The starting design was a nanobody modelled against a TIGR02265 family protein from Archangiaceae. All structures here were computer-generated, and the effects on binding were predicted from them, not measured.

Target sequence: MPSTNVIPTPPGGVEADYERRIQMTTPEDTARGLFFNGVLSAVVSLGGDAALKQCHSQLNDKRFEKRFTDFASYPVADFLRLALAATRVLSPKLGGSELTQQRLGGQATHDFLSSMAGRTLLLLSGDSPKRLVGNLASGYRSAVSYGERIVSMQGDHAARVVMKRDFMLPLYNEGVLKALLESVHAKDAQVRAKPLGQLDCEYELSWS

Starting nanobody: EVQLVESGGGLVQAGGSLRLSCVASGITISGNIMAWYRQPPGNERDWVATILDDNTAYADSVKGRFTVSRDNAKNTLYLQMNSLEPEDTATYYCWDMHYNIWGQGTLVTVSS

Folding the sequences together gives this model.
Amino acid sequence: MPSTNVIPTPPGGVEADYERRIQMTTPEDTARGLFFNGVLSAVVSLGGDAALKQCHSQLNDKRFEKRFTDFASYPVADFLRLALAATRVLSPKLGGSELTQQRLGGQATHDFLSSMAGRTLLLLSGDSPKRLVGNLASGYRSAVSYGERIVSMQGDHAARVVMKRDFMLPLYNEGVLKALLESVHAKDAQVRAKPLGQLDCEYELSWS
Amino acid sequence: EVQLVESGGGLVQAGGSLRLSCVASGITISGNIMAWYRQPPGNERDWVATILDDNTAYADSVKGRFTVSRDNAKNTLYLQMNSLEPEDTATYYCWDMHYNIWGQGTLVTVSS
Repeated sequence: MPSTNVIPTPPGGVEADYERRIQMTTPEDTARGLFFNGVLSAVVSLGGDAALKQCHSQLNDKRFEKRFTDFASYPVADFLRLALAATRVLSPKLGGSELTQQRLGGQATHDFLSSMAGRTLLLLSGDSPKRLVGNLASGYRSAVSYGERIVSMQGDHAARVVMKRDFMLPLYNEGVLKALLESVHAKDAQVRAKPLGQLDCEYELSWS
Repeated sequence: EVQLVESGGGLVQAGGSLRLSCVASGITISGNIMAWYRQPPGNERDWVATILDDNTAYADSVKGRFTVSRDNAKNTLYLQMNSLEPEDTATYYCWDMHYNIWGQGTLVTVSS
């Protein structure tokens, strides 16, 4: 890839970025429980039951020891705490915290897509990456209470997605968006994050 | 308090039409992902149609015959079923993904 002026991970690394983002949340910033369950499933898929037990120990919060209610809303700060714990536990095994973000986002998305809600969402896309991407803003409005997503199609095989006041890390979202594209059979799917600010990021999506 | 109620089912001859309604109370369905499922006698529940805003998708077995739509002013989801076949006999259920709630179902019987 050609070099860019954009640094995907701010100074202090992935863990510091999670901690900063947690401090910026309010109680009104929520995400659906299905995303929590997706990351918990991804921890097991990527690191086994031992990794999950280590996450539970670090979180020291019994809510994470049981399945969340898929369609209830929970503070996104709690999701970020879960993702931070998962990062700490998995990074030594997965080759570092940045690769762990991409793997975690991708695996959690894969696991979500096996649920009834995920399968139903995929059916709306009709195996069309263009339709999937065109539905992202509506999907996020249903899934989280915060931020904004602005989708600009760049023809039939590329798009620009701007997420404003989004708490998920750019590399995590790269994994999410790539897994979504692959789930509707996009060939050679590529996603590149270009941070625009503290909680603002542009994603360049392309497929063949 | 949050409730989906289906209606419009009944007995119809093959080739006929029915329109099912799903009235929501306690929530606003505008902007929600909603779907119709059906359960044929003695079988598992099968997906029929999904709607998000103006985007729709249909099972292959009903494409071209069934249309899902929404009337936000009436807080109601519809399923227009045309050219009905005996294989369409089932209990039809309305589902709201956002709240993960189902209606009680409405029986459609298509006779030869």

Numbering is sequential along each chain, not by an antibody scheme. The nanobody lay across a largely nonpolar helical stretch of the target, from Met116 to Leu124, using framework residues Tyr37, Trp47 and Trp102 together with Ile33 of CDR1, Thr50, Leu52 and Ala57 of CDR2, and Trp95 and Met97 of CDR3. Around this patch, binder Asp53, Asn55 and His98 hydrogen-bonded to target Ser138, Asn135 and Arg32, respectively, and CDR3 also touched Phe71 in a target loop.

## Trial 1: positions 31 and 51

Gly31 to Leu in CDR1, together with Ile51 to Asp in CDR2, was disfavored by the calculation. Gly31 had only grazed target Ser142, Ile51 had no consistent partner on the target, and the variant could not be placed reliably. Losing glycine's flexibility or putting a charge at a normally inward-facing position may have disturbed the loops, but the edits were not tested separately.

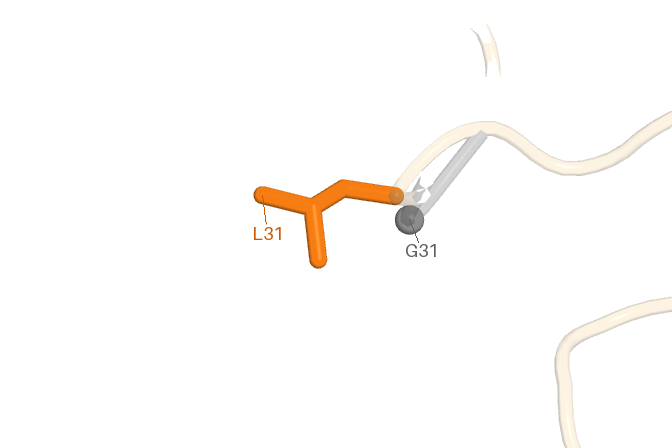
Gly31 to Leu, overlaid on the earlier pose with no target residue near enough to draw; close-ups show old side chains in gray, new ones in orange and target residues in blue. Dashes in these pictures mark polar contacts in a single prediction; the text follows the consensus of the predictions, so the two can differ.

## Trial 2: position 50

With Thr50 to Ile in CDR2, predicted affinity increased greatly. Threonine had rested against target Thr120 and Leu124, and isoleucine kept both while reaching Leu123. Replacing a hydroxyl with hydrocarbon probably suited this leucine-rich surface. Elsewhere, binder Met97 traded target Phe71 for Thr120, and the His98 side chain lost its hydrogen bond to target Arg32. The edit was carried forward.

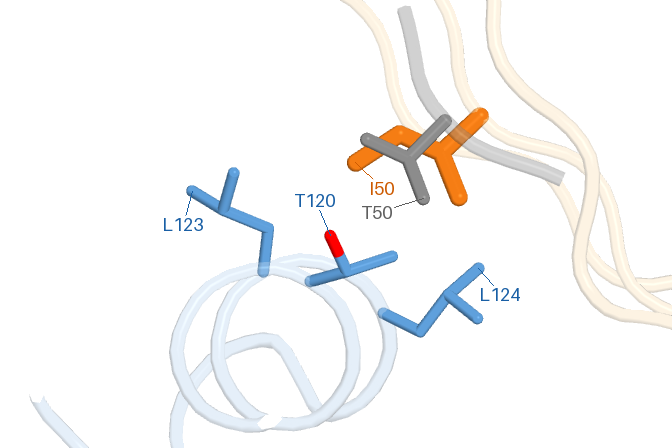
Thr50 to Ile, with target Thr120, Leu123 and Leu124.

## Trial 3: position 33

Ile33 to Leu in CDR1 was predicted to be very harmful. In the best design so far, Ile33 touched target Leu124, whereas leucine met Leu121. Binder Tyr37, Leu52 and Met97 also lost contact with target Met116, Asn135 and Thr120, respectively. The two side chains are isomers, so the position of the branch seems to affect how the whole binder sits.

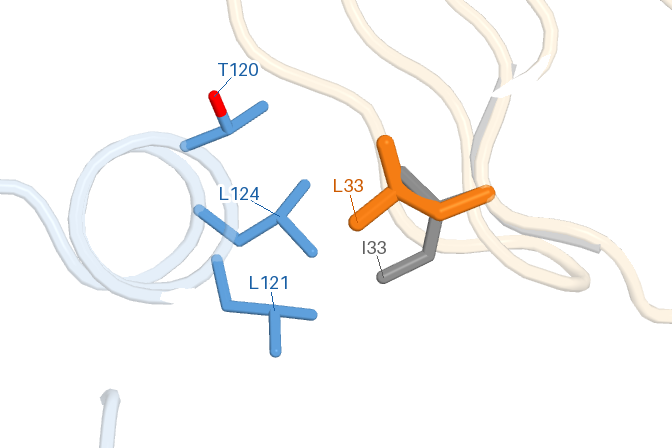
Ile33 to Leu, with the old binder overlaid on the new pose beside target Thr120, Leu121 and Leu124.

## Trial 4: position 95

Changing Trp95 to His in CDR3 sharply reduced predicted binding. The tryptophan had covered target Met116 and Thr120, and without it no dependable binding mode emerged. Histidine's smaller, more polar ring probably could not replace the broad indole face.

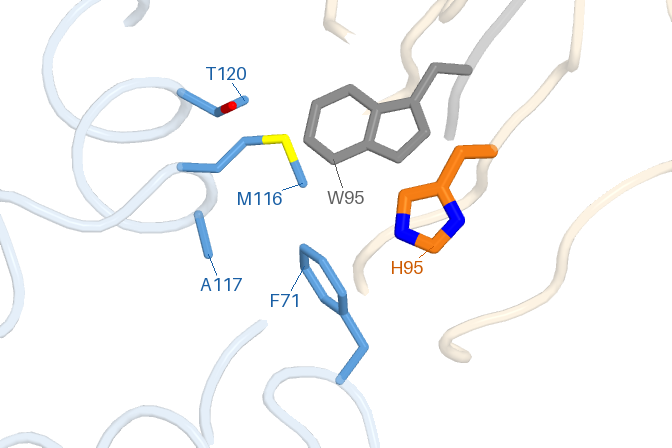
Trp95 to His, with target Phe71, Met116, Ala117 and Thr120.

## Trial 5: position 95

Trp95 to Met was computed to be highly unfavorable. The binder's placement over target Met116 and Thr120 again became uncertain. Methionine is nonpolar but slim and flexible, so together with histidine it suggests that this site needs size and flatness as well as hydrophobicity.

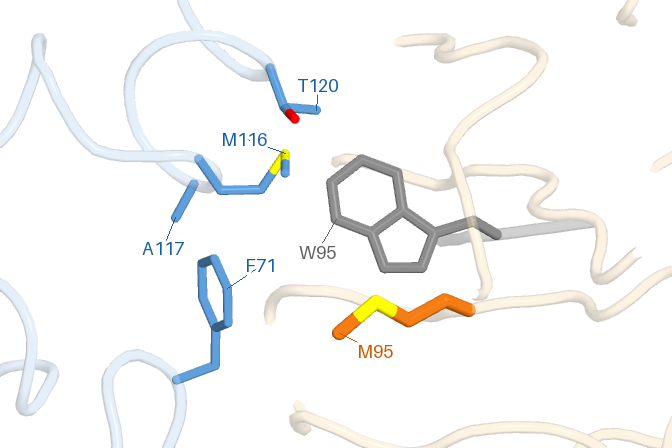
Trp95 to Met, with target Phe71, Met116, Ala117 and Thr120.

## Trial 6: position 33

The calculation strongly disfavored Ile33 to Tyr. Isoleucine had sat against target Leu124, while the tyrosine variant found no convincing pose. The ring may have been too bulky, and since leucine also fared poorly, a compact, beta-branched shape appears to matter here.

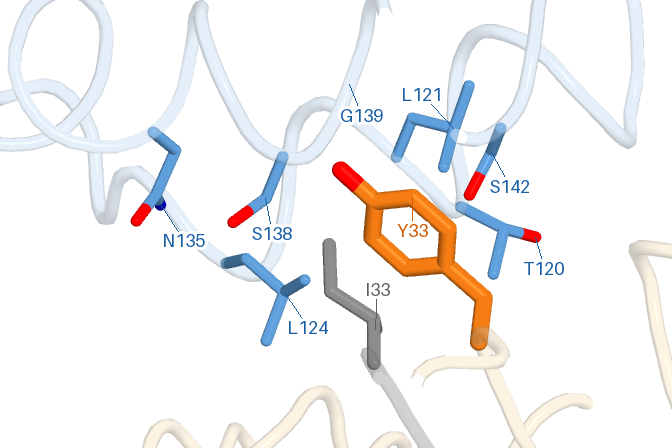
Ile33 to Tyr, with target residues including Leu121, Leu124, Asn135 and Ser138.

## Trial 7: position 52

Predicted affinity decreased steeply with Leu52 to Phe in CDR2. Leucine had lain where target Leu124 meets the polar Asn135 and Ser138. A rigid aromatic ring might crowd that junction, though the variant's model was too uncertain to show it.

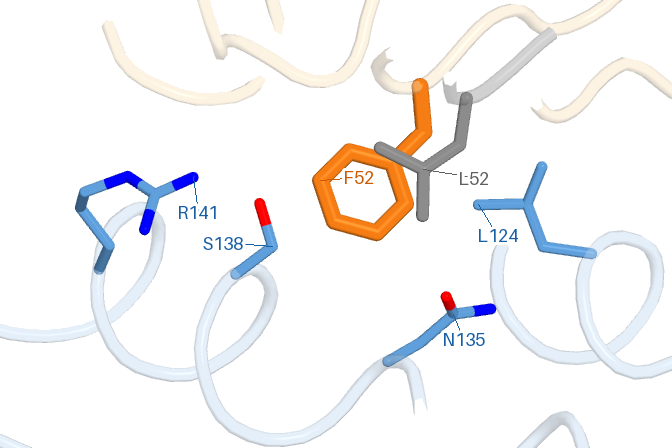
Leu52 to Phe, with target Leu124, Asn135, Ser138 and Arg141.

## Trial 8: position 50

Ile50 to Lys was predicted to be severely harmful. Isoleucine's fit against target Thr120, Leu123 and Leu124 gave way to an ill-defined complex. Burying a charge there would probably be costly, consistent with the earlier preference for isoleucine over threonine.

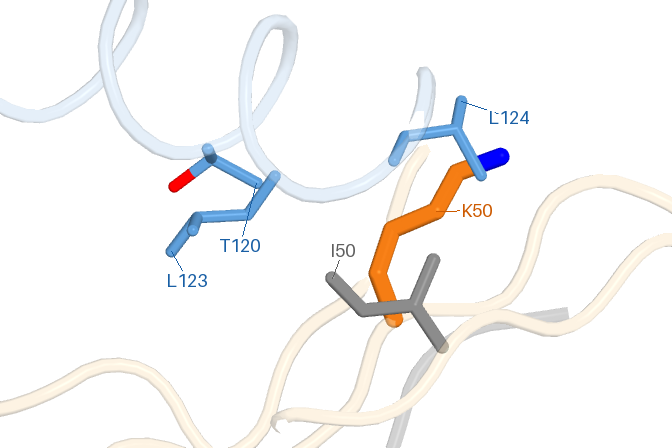
Ile50 to Lys, with target Thr120, Leu123 and Leu124.

## Trial 9: position 32

After Asn32 to Ile in CDR1, predicted binding was much reduced. Asparagine had hydrogen-bonded to target Arg141, which an isoleucine side chain cannot do. That loss is a plausible cause, although no trustworthy pose was available to confirm it.

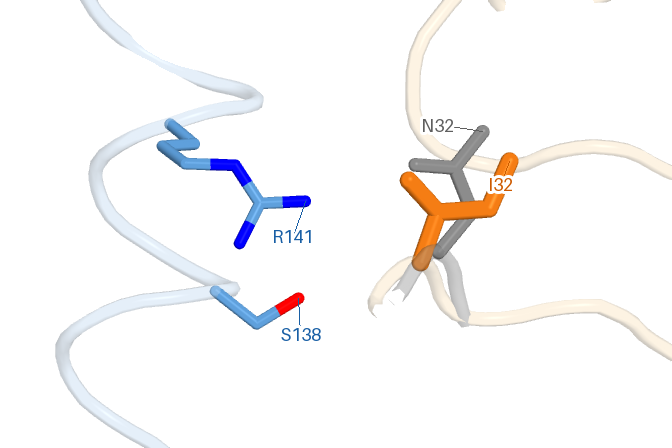
Asn32 to Ile, overlaid on the earlier pose, with target Ser138 and Arg141.

## Trial 10: positions 52 and 55

Pairing Leu52 to Phe with Asn55 to Leu in CDR2 was computed to be very unfavorable. Asn55 had only brushed target Leu124 and Asn135, both also contacted by binder Leu52, and the variant had no settled orientation. Phe52 alone had already fared badly, so all one can say of Leu55 is that it did not compensate.

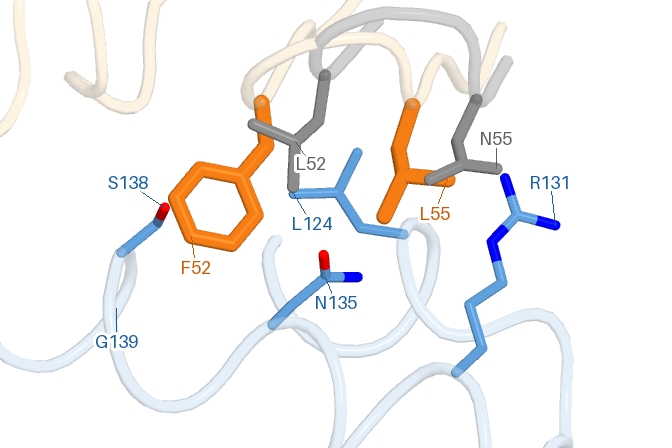
Leu52 to Phe and Asn55 to Leu, with target Leu124, Arg131, Asn135, Ser138 and Gly139.

## Trial 11: position 56

Thr56 to Ala in CDR2 was heavily disfavored by the calculation. Threonine had made only glancing contact with target Leu124 and Arg131, yet the alanine variant could not be positioned with confidence. The contacts do not explain so large an effect; perhaps threonine helped shape the loop.

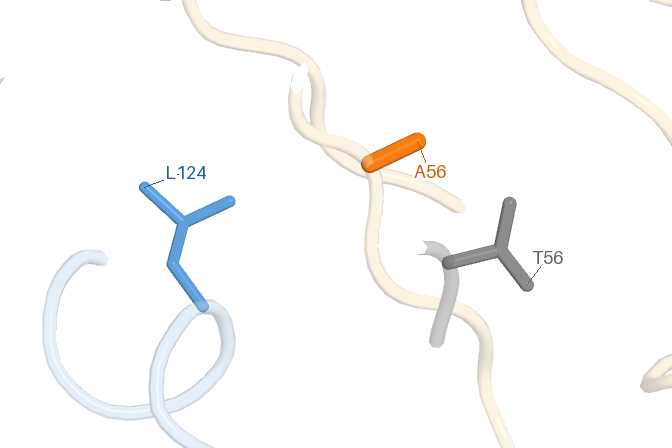
Thr56 to Ala, with target Leu124.

## Trial 12: position 98

His98 to Gln in CDR3 brought a large decrease in predicted affinity. Histidine had leaned on target Arg141 and Ser142 while its backbone hydrogen-bonded to Arg32. Glutamine instead touched target Phe71, and binder Met97 picked up target Phe71 and Leu121. In this setting, the loop seems to have slipped from its polar partners.

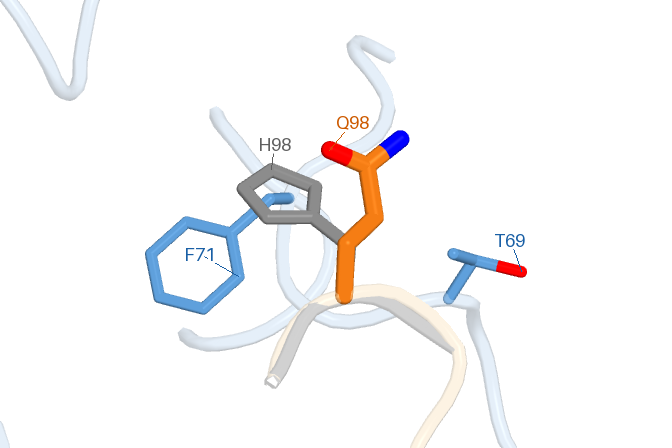
His98 to Gln, with the old binder overlaid on the new pose beside target Thr69 and Phe71.

## Trial 13: position 52

For Leu52 to Met, predicted binding was greatly reduced. Methionine kept leucine's target neighbors, Leu124, Asn135 and Ser138, but contacts shifted elsewhere. Binder Tyr37, Ile50 and Trp95 lost target Met116, Leu123 and Thr120, respectively, while binder Ala57 and Met97 found new partners. The longer side chain may have nudged the binder off its central packing.

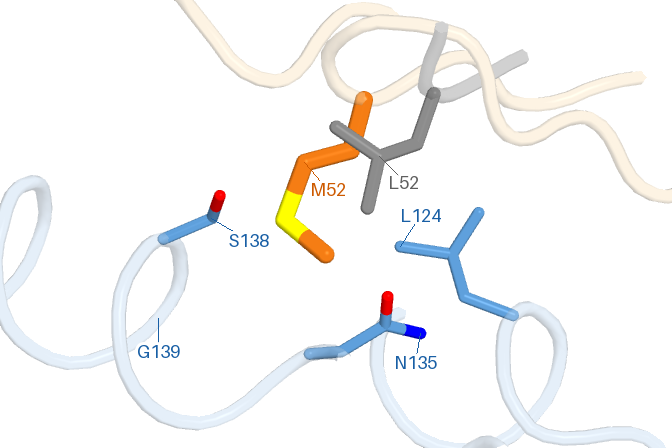
Leu52 to Met, with target Leu124, Asn135, Ser138 and Gly139.

## Trial 14: position 52

Leu52 to Asn was favored by the calculation. Asparagine stayed against target Leu124 and formed a hydrogen bond to Asn135. Binder Ile33 gained contact with target Ser138, binder Asn55 with target Leu124, and His98 hydrogen-bonded to the backbone of target Arg141. A short amide probably suits this partly polar junction better than leucine or the larger phenylalanine and methionine. Asn52 joined Ile50 in the best design so far.

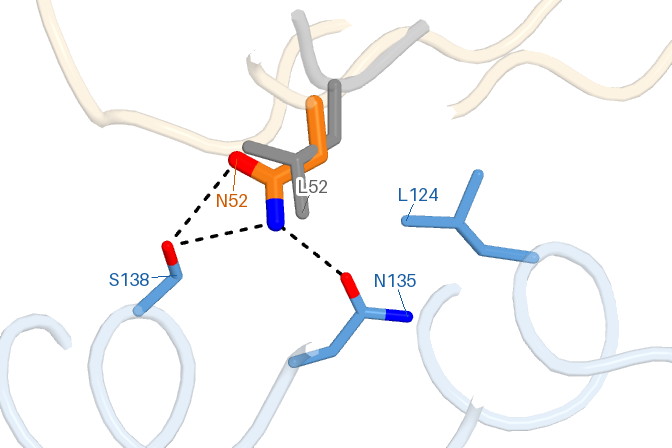
Leu52 to Asn, with target Leu124, Asn135 and Ser138.

## Trial 15: positions 98 and 100

With His98 to Gln and Asn100 to Thr together in CDR3, predicted binding was improved. Gln98 lacked histidine's hydrogen bond to the backbone of target Arg141, but still touched that residue and kept its own backbone bond to target Arg32. Thr100, like asparagine, lay against target Phe71. Binder Tyr37 gained a hydrogen bond to target Thr120, and Met97 added contact with target Leu121 and a backbone bond to Ser142.

Both edits were carried forward. Gln98 had fared very poorly in trial 12, so the difference could reflect Thr100, the newly present Asn52, or both, and neither edit can take sole credit.

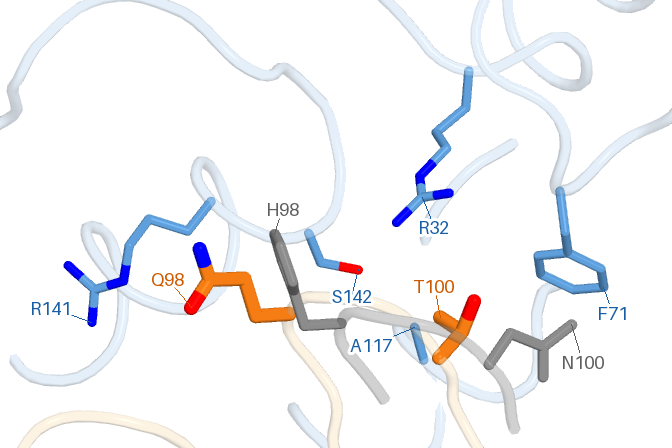
His98 to Gln and Asn100 to Thr, with target Arg32, Phe71, Ala117, Arg141 and Ser142.

## Trial 16: positions 97 and 100

Met97 to Tyr with Thr100 to Gln left predicted binding essentially unchanged. Tyrosine kept target Ala117 and Ser142, exchanged Phe112 and Leu121 for Thr120 and Gly139, and hydrogen-bonded to the Gly139 backbone, while methionine's backbone bond to Ser142 disappeared. Gln100 stayed on target Phe71 and bonded to Ser142. CDR2 gained hydrogen bonds too, but binder Ile33 lost target Asn135 and Trp95 lost target Ala117. The new polar contacts may simply have offset lost packing, and the edits were not kept.

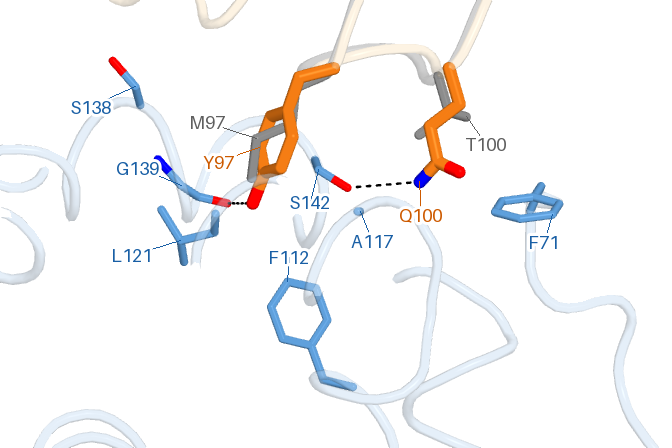
Met97 to Tyr and Thr100 to Gln, with target residues including Phe71, Phe112, Ala117, Gly139 and Ser142.

## The final design and what the target wants

The best design overall came from trial 15. It carried Thr50 to Ile, Leu52 to Asn, His98 to Gln and Asn100 to Thr, with a confidently modelled interface and predicted binding greatly improved over the start.

Final nanobody: EVQLVESGGGLVQAGGSLRLSCVASGITISGNIMAWYRQPPGNERDWVAIINDDNTAYADSVKGRFTVSRDNAKNTLYLQMNSLEPEDTATYYCWDMQYTIWGQGTLVTVSS

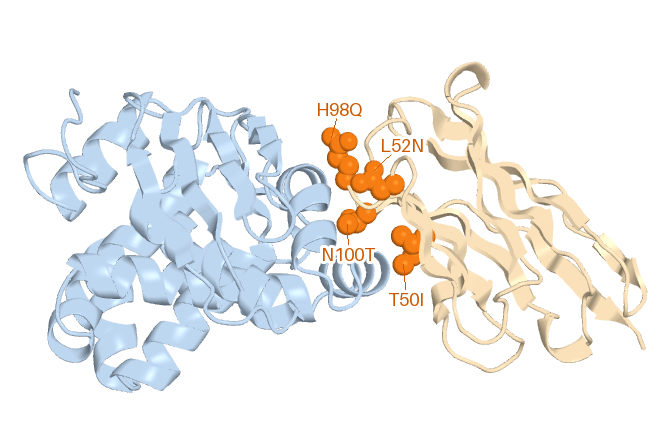
The final complex, with the target in pale blue, the binder in pale orange and side chains that differ from the start as orange spheres.

The predictions favor a close nonpolar fit over the target's helical surface from Met116 to Leu124. On the binder, that means isoleucine at 33 and 50 and tryptophan at 95, supported by framework Tyr37, Trp47 and Trp102, with Met97 reaching target Phe112 and Leu121. Around this center they favor polar side chains: Asn32 for target Arg141, Asn52 for target Asn135, and threonine at 56. Binder positions 97, 98 and 100 accepted some paired changes, apparently depending on whether CDR3 stayed near target Arg32, Arg141 and Ser142.

They argue against a charge like lysine's at 50, a smaller side chain at 95, different branching or an aromatic ring at 33, larger hydrophobic residues at 52, and nonpolar replacements at 32 or 56.